Designing a minibinder against a Lacticaseibacillus sharpeae peptidase domain protein

Our target is a peptidase S24/S26A/S26B/S26C domain-containing protein from Lacticaseibacillus sharpeae, possibly just one domain of it. The site is a largely hydrophobic set of strands, flanked by loops from both ends of the chain.

Here is the target: MGKYAGDDDLFITNINGESMNRVIPNHSLVIIKHVDSFQDLYDGEIVIFSEDDESYSVKRFYNDKHMQIINFAPDSSDSSYHPINFRYEDMSDVKIIGRVVSALIEF

And here is our 86-residue starting binder: SKAMLEAAYEFLLDLLDAILGEGGVREMERIVAEKVGAEELRRRLEEFRKKHQKSLSPRKQHNLKVVVRKLFKVVKKLNEIEAAEQ

Computed backbone of the complex, before any changes:
Amino acid sequence: MGKYAGDDDLFITNINGESMNRVIPNHSLVIIKHVDSFQDLYDGEIVIFSEDDESYSVKRFYNDKHMQIINFAPDSSDSSYHPINFRYEDMSDVKIIGRVVSALIEF
Amino acid sequence: SKAMLEAAYEFLLDLLDAILGEGGVREMERIVAEKVGAEELRRRLEEFRKKHQKSLSPRKQHNLKVVVRKLFKVVKKLNEIEAAEQ
């Protein structure tokens, strides 16, 4: 009986990139638990999202409720990666896949 | 290390269980137990994937593809280590 037995809302994918390399090395396989809305996420969580239906991004999630801005921040040793900000009204352009709950690092 | 690859294998079987259930895991275990060569392993894992995807949602089909691809890599390396231990 597996650790994920009966879990119907997992999404499993490889990370391609260095934007989170302090936590999730490039080429890691990640397990993502579905989240219905960004309102269900907590600050500092690692999330997977898509802006164009062709690629996924992984970043730390922050919700500035005062400014009504969602910030997706890198956690990388590579300073060329920058945060991505969205106003709440623009979040319809972003598909939140879910939160990262586990990873398998490549050898 | 062999220990890391064995842990990765068990992790991947846990994911396979979430996708296909115990029957799928047992079938994968039988394929791996045959200790076939890499070319034959690749063929059998592709057959396994094609057989099982027909009854799955698009999301589970994607998950199965990712997990099976990684299983091939891990099992291939484990078999190479075991062969070298002769």
């Amino acid at each position: 009986m597996g650790k994920y037995a009966g879990d119907d809302d997992l999404f499993i994918t490889n990370i391609n990139g260095e934007s989170m390399n302090r936590v999730i090395p490039n080429h890691s396989l990640v397990i993502i638990k579905h989240v219905d809305s960004f309102q269900d996420l907590y600050d500092g969580e690692i999330v997977i999202f898509s802006e164009d239906d062709e690629s996924y991004s992984v970043k730390r999630f922050y919700n500035d409720k005062h400014m009504q801005i969602i910030n997706f921040a890198p956690d990388s040793s590579d300073s060329s990666y920058h945060p991505i900000n969205f106003r709440y009204e623009d979040m319809s352009d972003v598909k939140i896949i879910g939160r990262v709950v586990s990873a398998l690092i490549e050898f | 290390s062999k220990a890391m690859l064995e842990a990765a294998y068990e992790f991947l079987l846990d994911l396979l269980d979430a996708i296909l259930g115990e029957g799928g895991v047992r079938e994968m275990e039988r394929i791996v137990a045959e200790k076939v060569g890499a070319e034959e392993l690749r063929r059998r894992l592709e057959e396994f994937r094609k057989k099982h995807q027909k009854s799955l949602s698009p999301r589970k089909q994607h998950n199965l593809k990712v997990v099976v691809r990684k299983l091939f890599k891990v099992v291939k390396k484990l078999n190479e280590i075991e062969a070298a231990e002769q």

The binder meets the site with helices 1 and 4. All structures and effects on binding here are computed, and none has been checked by experiment. Each variant mutates the best binder so far, the reference, and is compared with it.

1. We begin with p.Ser1Asp and p.Asp17Glu, and predicted affinity is essentially unchanged. Binder position 1 makes no lasting contact either way. In helix 1, Glu17 keeps the hydrogen bond to the target's Gly2 backbone and also reaches its Met1. The starting design remains the reference.

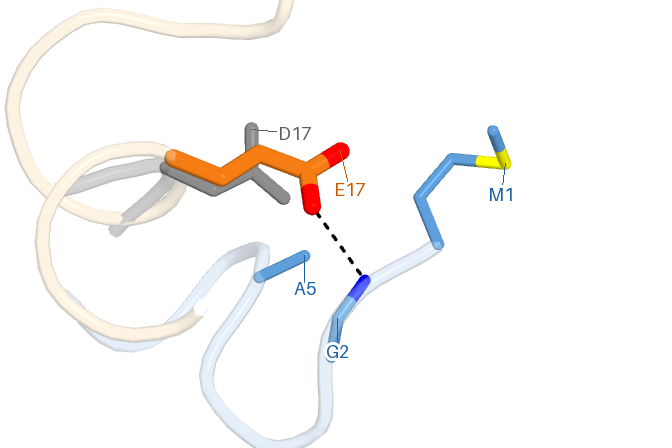
Here is p.Asp17Glu, with the old side chain gray, the new one orange, and target Met1, Gly2 and Ala5 blue. Dashes in these pictures mark polar contacts in a single prediction; the description keeps to bonds found in a majority of the models.

2. Pairing p.Met4Ser with p.Lys70Met is expected to make little difference. The small Ser4 gives up target Phe107. In helix 4, Met70 rests against target Leu29 as lysine did, while binder Val66 loses that residue. We keep neither mutation.

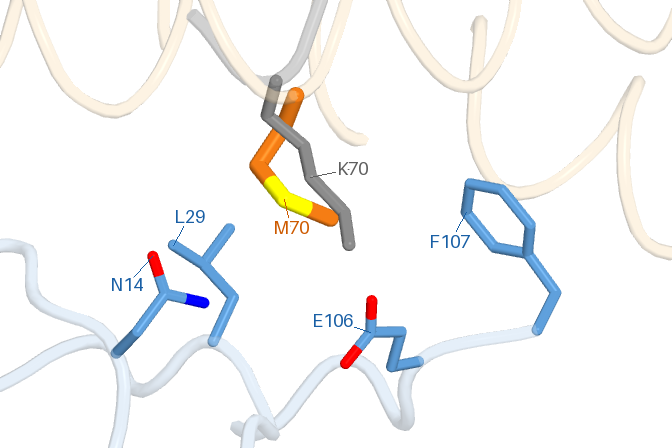
This view shows p.Lys70Met near target Leu29, Glu106 and Phe107.

3. With p.Phe11Glu and p.Glu47Arg, predicted affinity is much higher. Binder Phe11, in helix 1, lies against target Ile31 and Leu104. Glutamate retains the Leu104 contact and adds a salt bridge to target Lys3 and hydrogen bonds to target Tyr4 and Ser102. Binder Asp14 also gains target Lys3 and Tyr4, while position 47, in helix 3, stays out of contact. Plausibly the carboxylate satisfies polar groups that a phenyl ring cannot, though the mutations are not tested separately. This becomes the reference.

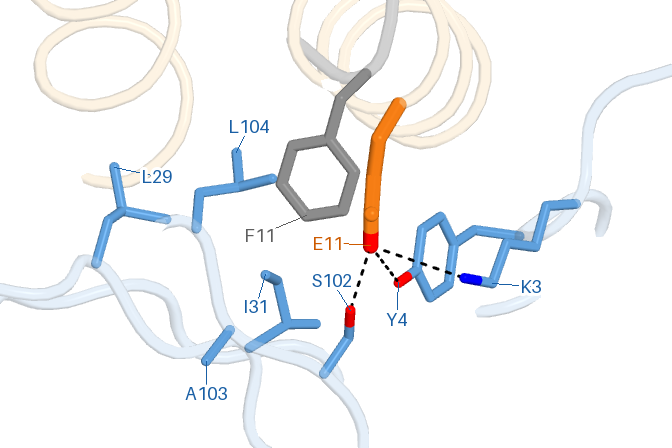
Target Lys3, Tyr4, Ile31, Ser102 and Leu104 surround p.Phe11Glu.

4. Next, p.Leu5Ala with p.Leu12Tyr is expected to hurt. Tyr12 keeps target Leu104 and adds Leu29, but Ala5 hardly reaches target Phe107, and binder Met4 loses target Ile105 and Phe107. Helix 1 may be losing its grip on the target's tail.

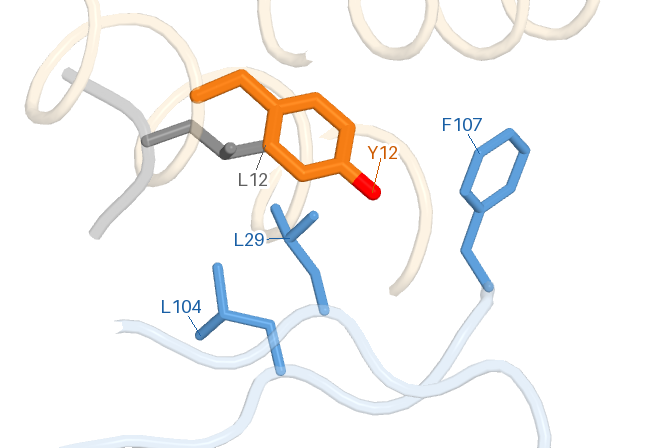
We see p.Leu12Tyr beside target Leu29, Leu104 and Phe107.

5. For p.Leu15Phe and p.Asp17Ser, predicted affinity is lower. Phe15 preserves leucine's contacts with target Tyr4, Ile12 and Ile31, and adds Leu10. Ser17, however, drops the hydrogen bond to target Gly2, and binder Asp14 loses target Lys3. The extra packing apparently does not compensate.

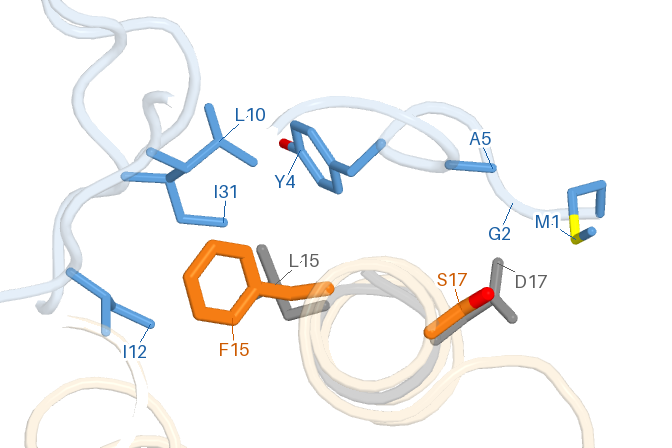
Mutations p.Leu15Phe and p.Asp17Ser appear with target Gly2, Tyr4, Leu10 and Ile12.

6. Combining p.Ala8Thr and p.Val67Asn is expected to hurt considerably. Thr8 meets target Leu29 instead of Phe107, and Asn67 hydrogen-bonds to the backbone of target Ile12, a residue valine only grazes. But the whole binder shifts: its Met4 and Leu5 leave target Phe107, and its Glu11 loses target Ser102. New contacts can come at the price of existing ones.

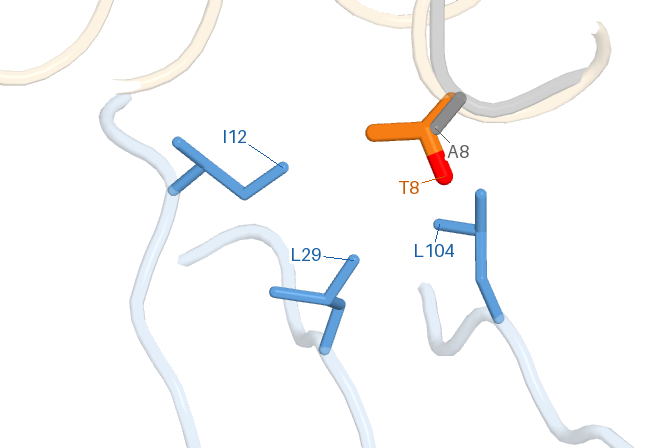
With the old binder overlaid on the new pose, p.Ala8Thr appears near target Ile12, Leu29 and Leu104.

7. In helix 4, p.Lys60Val and p.Asn63His give much lower predicted affinity. In the reference, Lys60 forms a salt bridge with target Asp8, and Asn63 hydrogen-bonds to the backbone of target Leu10 and Ile12. The variant cannot be placed reliably, so we can only infer that losing the charge, the amide or both is costly.

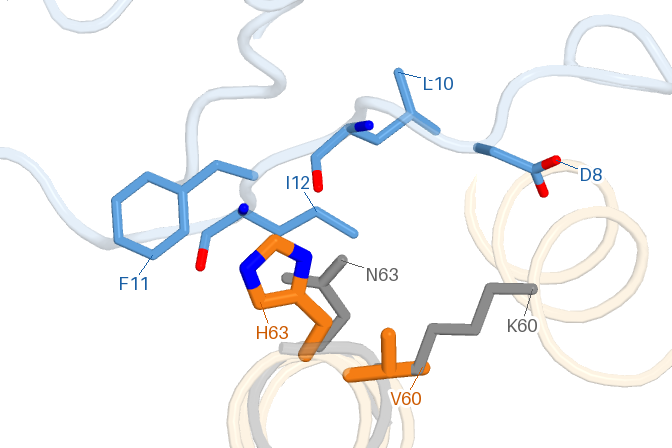
Overlaid on the reference pose, p.Lys60Val and p.Asn63His face target Asp8, Leu10, Phe11 and Ile12.

8. Predicted affinity is far lower with p.Asp14Val and p.Lys70Leu. Binder Asp14 normally lies along target Gly2, Lys3 and Tyr4, while Lys70 touches target Leu29 and hydrogen-bonds to the Ile105 backbone. Neither new side chain can hydrogen-bond, which may matter, but there is no dependable complex to inspect.

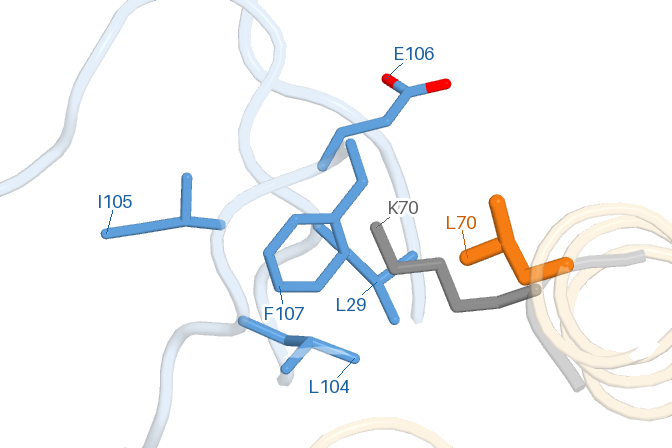
Here p.Lys70Leu is drawn with target Leu29, Ile105 and Phe107.

9. Now take p.Glu11Arg and p.Asp14Ala, which are expected to hurt badly. Arg11 still bonds to target Ser102 and adds the Ala103 backbone, but the links to target Lys3 and Tyr4 disappear, and Ala14 holds no stable contact. A positive charge probably suits the neighborhood of that lysine poorly.

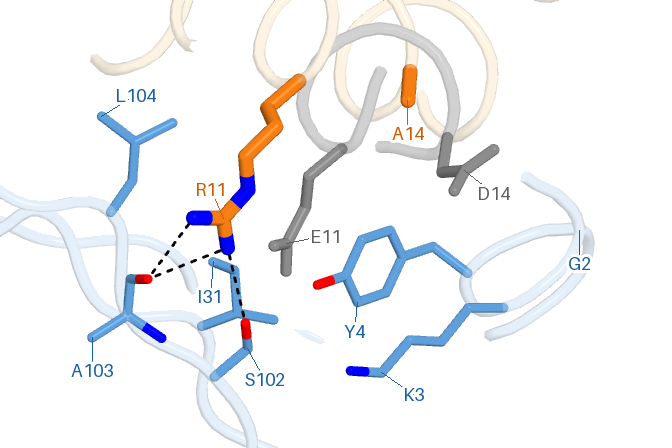
Target Lys3, Tyr4, Ser102 and Ala103 accompany p.Glu11Arg and p.Asp14Ala.

10. The variant carrying p.Ala18Tyr and p.His62Gln has lower predicted affinity. Tyr18 keeps target Tyr4 and gains hydrogen bonds to the backbone of target Asp9 and Leu10. Yet where His62 sits against target Phe11 and bonds to the Ile12 backbone, glutamine only brushes them. The loss on the strand may outweigh the gain.

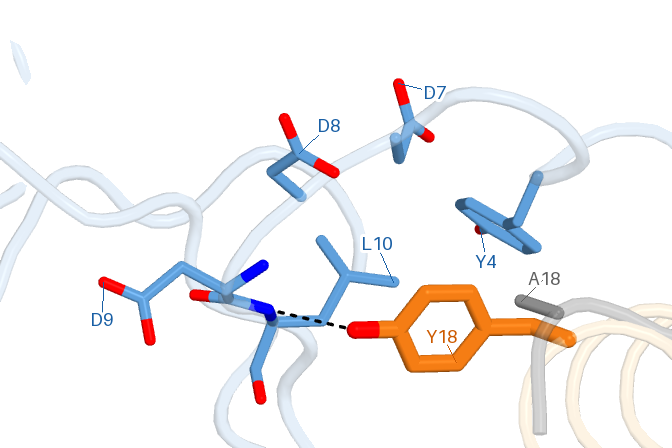
This close-up shows p.Ala18Tyr with target Tyr4, Asp9 and Leu10.

11. Together, p.Glu11Gln and p.Leu15Lys are expected to hurt greatly. No trustworthy arrangement emerges, so we reason from the reference. Glutamine removes the charge that pairs with target Lys3, and lysine brings a charge to where leucine nestles among target Tyr4, Ile12 and Ile31. Either could be responsible.

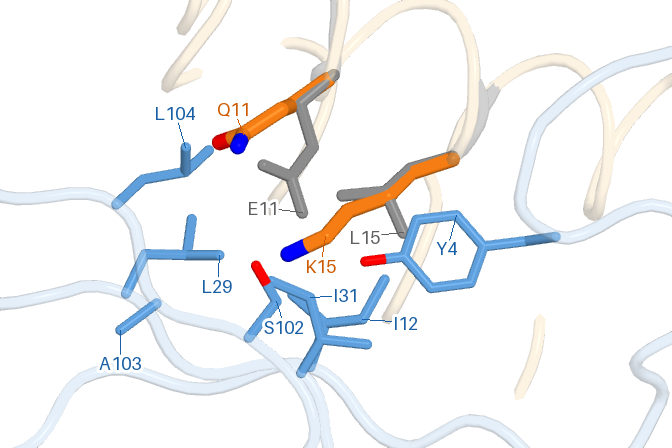
Laid onto the reference pose, p.Glu11Gln and p.Leu15Lys appear with target Tyr4, Ile12, Ile31 and Ser102.

12. With p.Glu11Phe and p.Lys70Ala, predicted affinity is lower. The restored phenylalanine returns to target Ile31 and Leu104 without glutamate's polar bonds. Ala70 scarcely reaches target Leu29 and loses the bond to Ile105. This fits a preference for glutamate at binder position 11, although the second mutation may contribute.

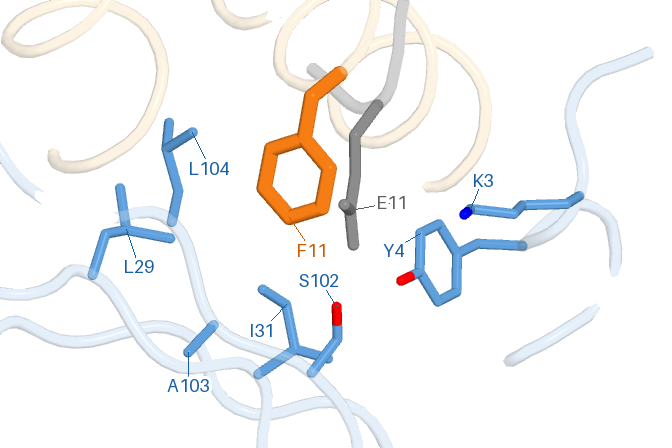
We see p.Glu11Phe among target Lys3, Tyr4, Ile31, Ser102 and Leu104.

13. Early in helix 1, p.Met4Leu and p.Ala8Phe are expected to hurt. Leu4 keeps target Phe107 but loses Ile105, and Phe8 trades target Phe107 for Leu104 and Glu106. Binder Leu12 loses target Leu104, and binder Glu11 its hydrogen bonds to target Tyr4 and Ser102, suggesting that the ring crowds its neighbors.

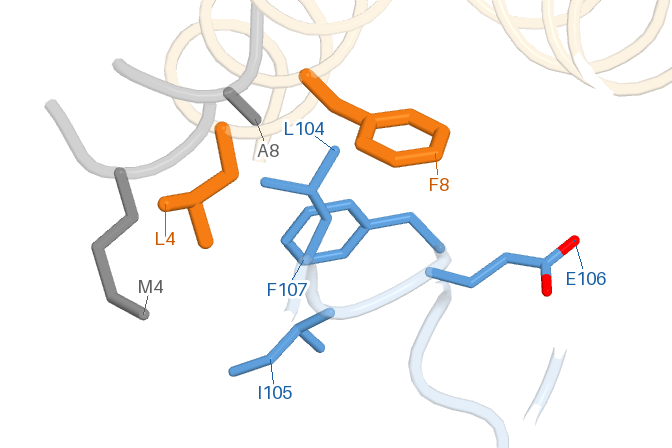
Mutations p.Met4Leu and p.Ala8Phe lie beside target Leu104 through Phe107.

14. For p.Asp14Leu with p.Asn63Trp, predicted affinity is much lower. The binder's placement is too uncertain to read contacts. Presumably a bulky indole cannot reproduce asparagine's bonds to the target strand, and leucine may fit the target's N-terminal loop less well than aspartate.

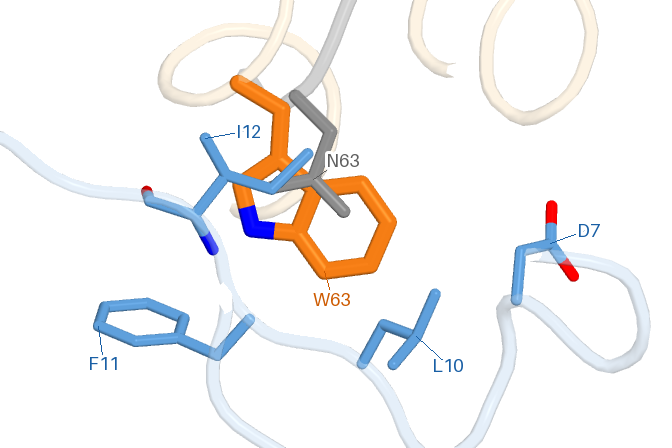
Here is p.Asn63Trp near target Leu10, Phe11 and Ile12.

15. The pair p.Leu12His and p.Asp14Glu is expected to hurt substantially. His12 still touches target Leu104, though with a more polar side chain. Glu14 keeps only target Gly2, and binder Glu11 loses its hydrogen bonds to target Tyr4 and Ser102. Length may matter at position 14 even when charge is preserved.

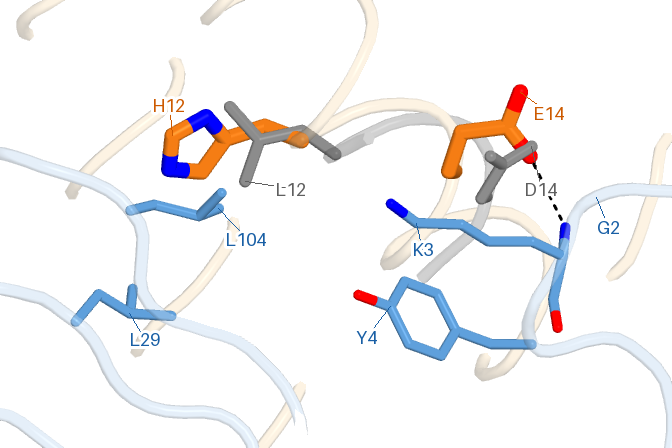
Target Gly2, Lys3, Tyr4 and Leu104 are shown with p.Leu12His and p.Asp14Glu.

16. Introducing p.Asp14Ala and p.Lys60Phe lowers predicted affinity. Ala14 retains target Tyr4 but loses Gly2 and Lys3. Phe60 leans on target Asp8, replacing a salt bridge with what is probably a poorer chemical match.

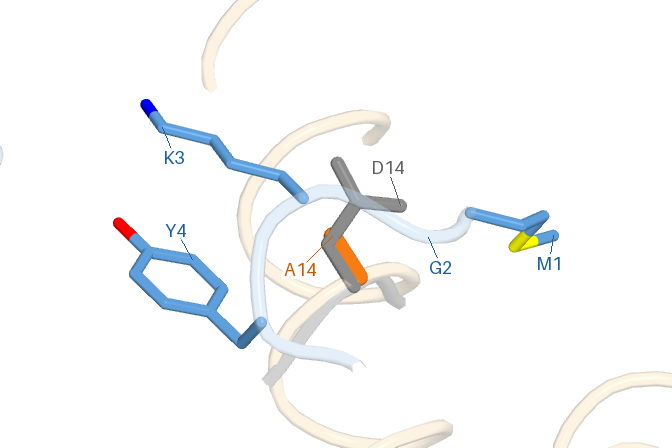
This view places p.Asp14Ala beside target Met1 through Tyr4.

17. The combination of p.Asp17Glu and p.Lys77Leu is expected to help. Glu17 keeps the bond to the target's Gly2 backbone, while Leu77, in helix 4, touches target Phe107 less than lysine does. Binder Lys70 now packs against that ring, and binder Glu11 against target Tyr4. These small changes do not clearly explain the gain, and p.Asp17Glu also appears in the neutral first variant, so we credit neither mutation alone. This becomes the reference.

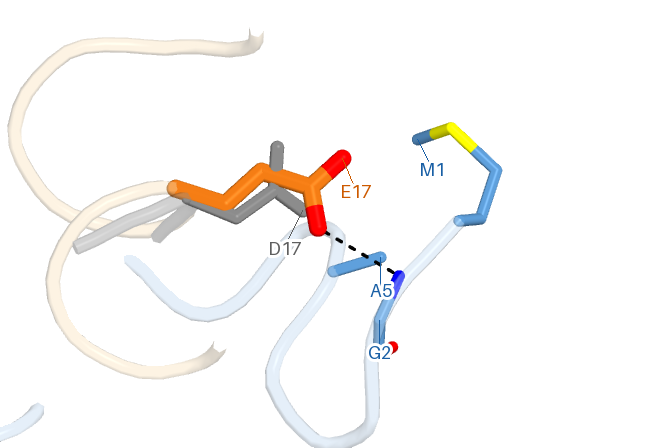
Mutation p.Asp17Glu is shown with target Met1, Gly2 and Ala5.

Variant 17 is our best design overall. It carries p.Phe11Glu, p.Asp17Glu, p.Glu47Arg and p.Lys77Leu, with a confidently modelled interface and much higher predicted affinity than the start.

Its sequence is: SKAMLEAAYEELLDLLEAILGEGGVREMERIVAEKVGAEELRRRLERFRKKHQKSLSPRKQHNLKVVVRKLFKVVKLLNEIEAAEQ

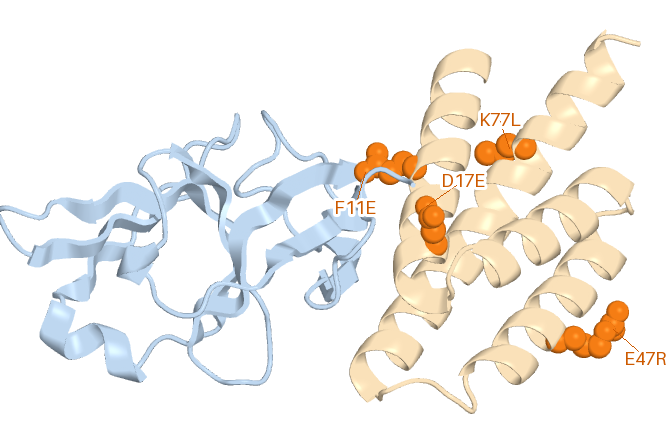
The final complex has the target in pale blue, the binder in pale orange, and side chains differing from the start as orange spheres.

So what does this target want? On helix 1, the predictions favor glutamate at position 11, facing target Lys3, Tyr4 and Ser102, with aspartate at 14 and an acidic residue at 17 along the target's N-terminal loop. Around these, they favor hydrophobic binder residues Met4, Leu5, Leu12 and Leu15, and a small Ala8.

On helix 4, they favor Lys60 opposite target Asp8, His62 and Asn63 to bond with the target's strand backbone, and Val66 and Lys70 covering target Leu29. They argue against bulk at binder positions 8 and 63, positive charge at 11 and 15, and replacing Asp14, although each lesson comes from paired mutations. Throughout, they favor preserving the existing polar bonds over trading them for extra packing.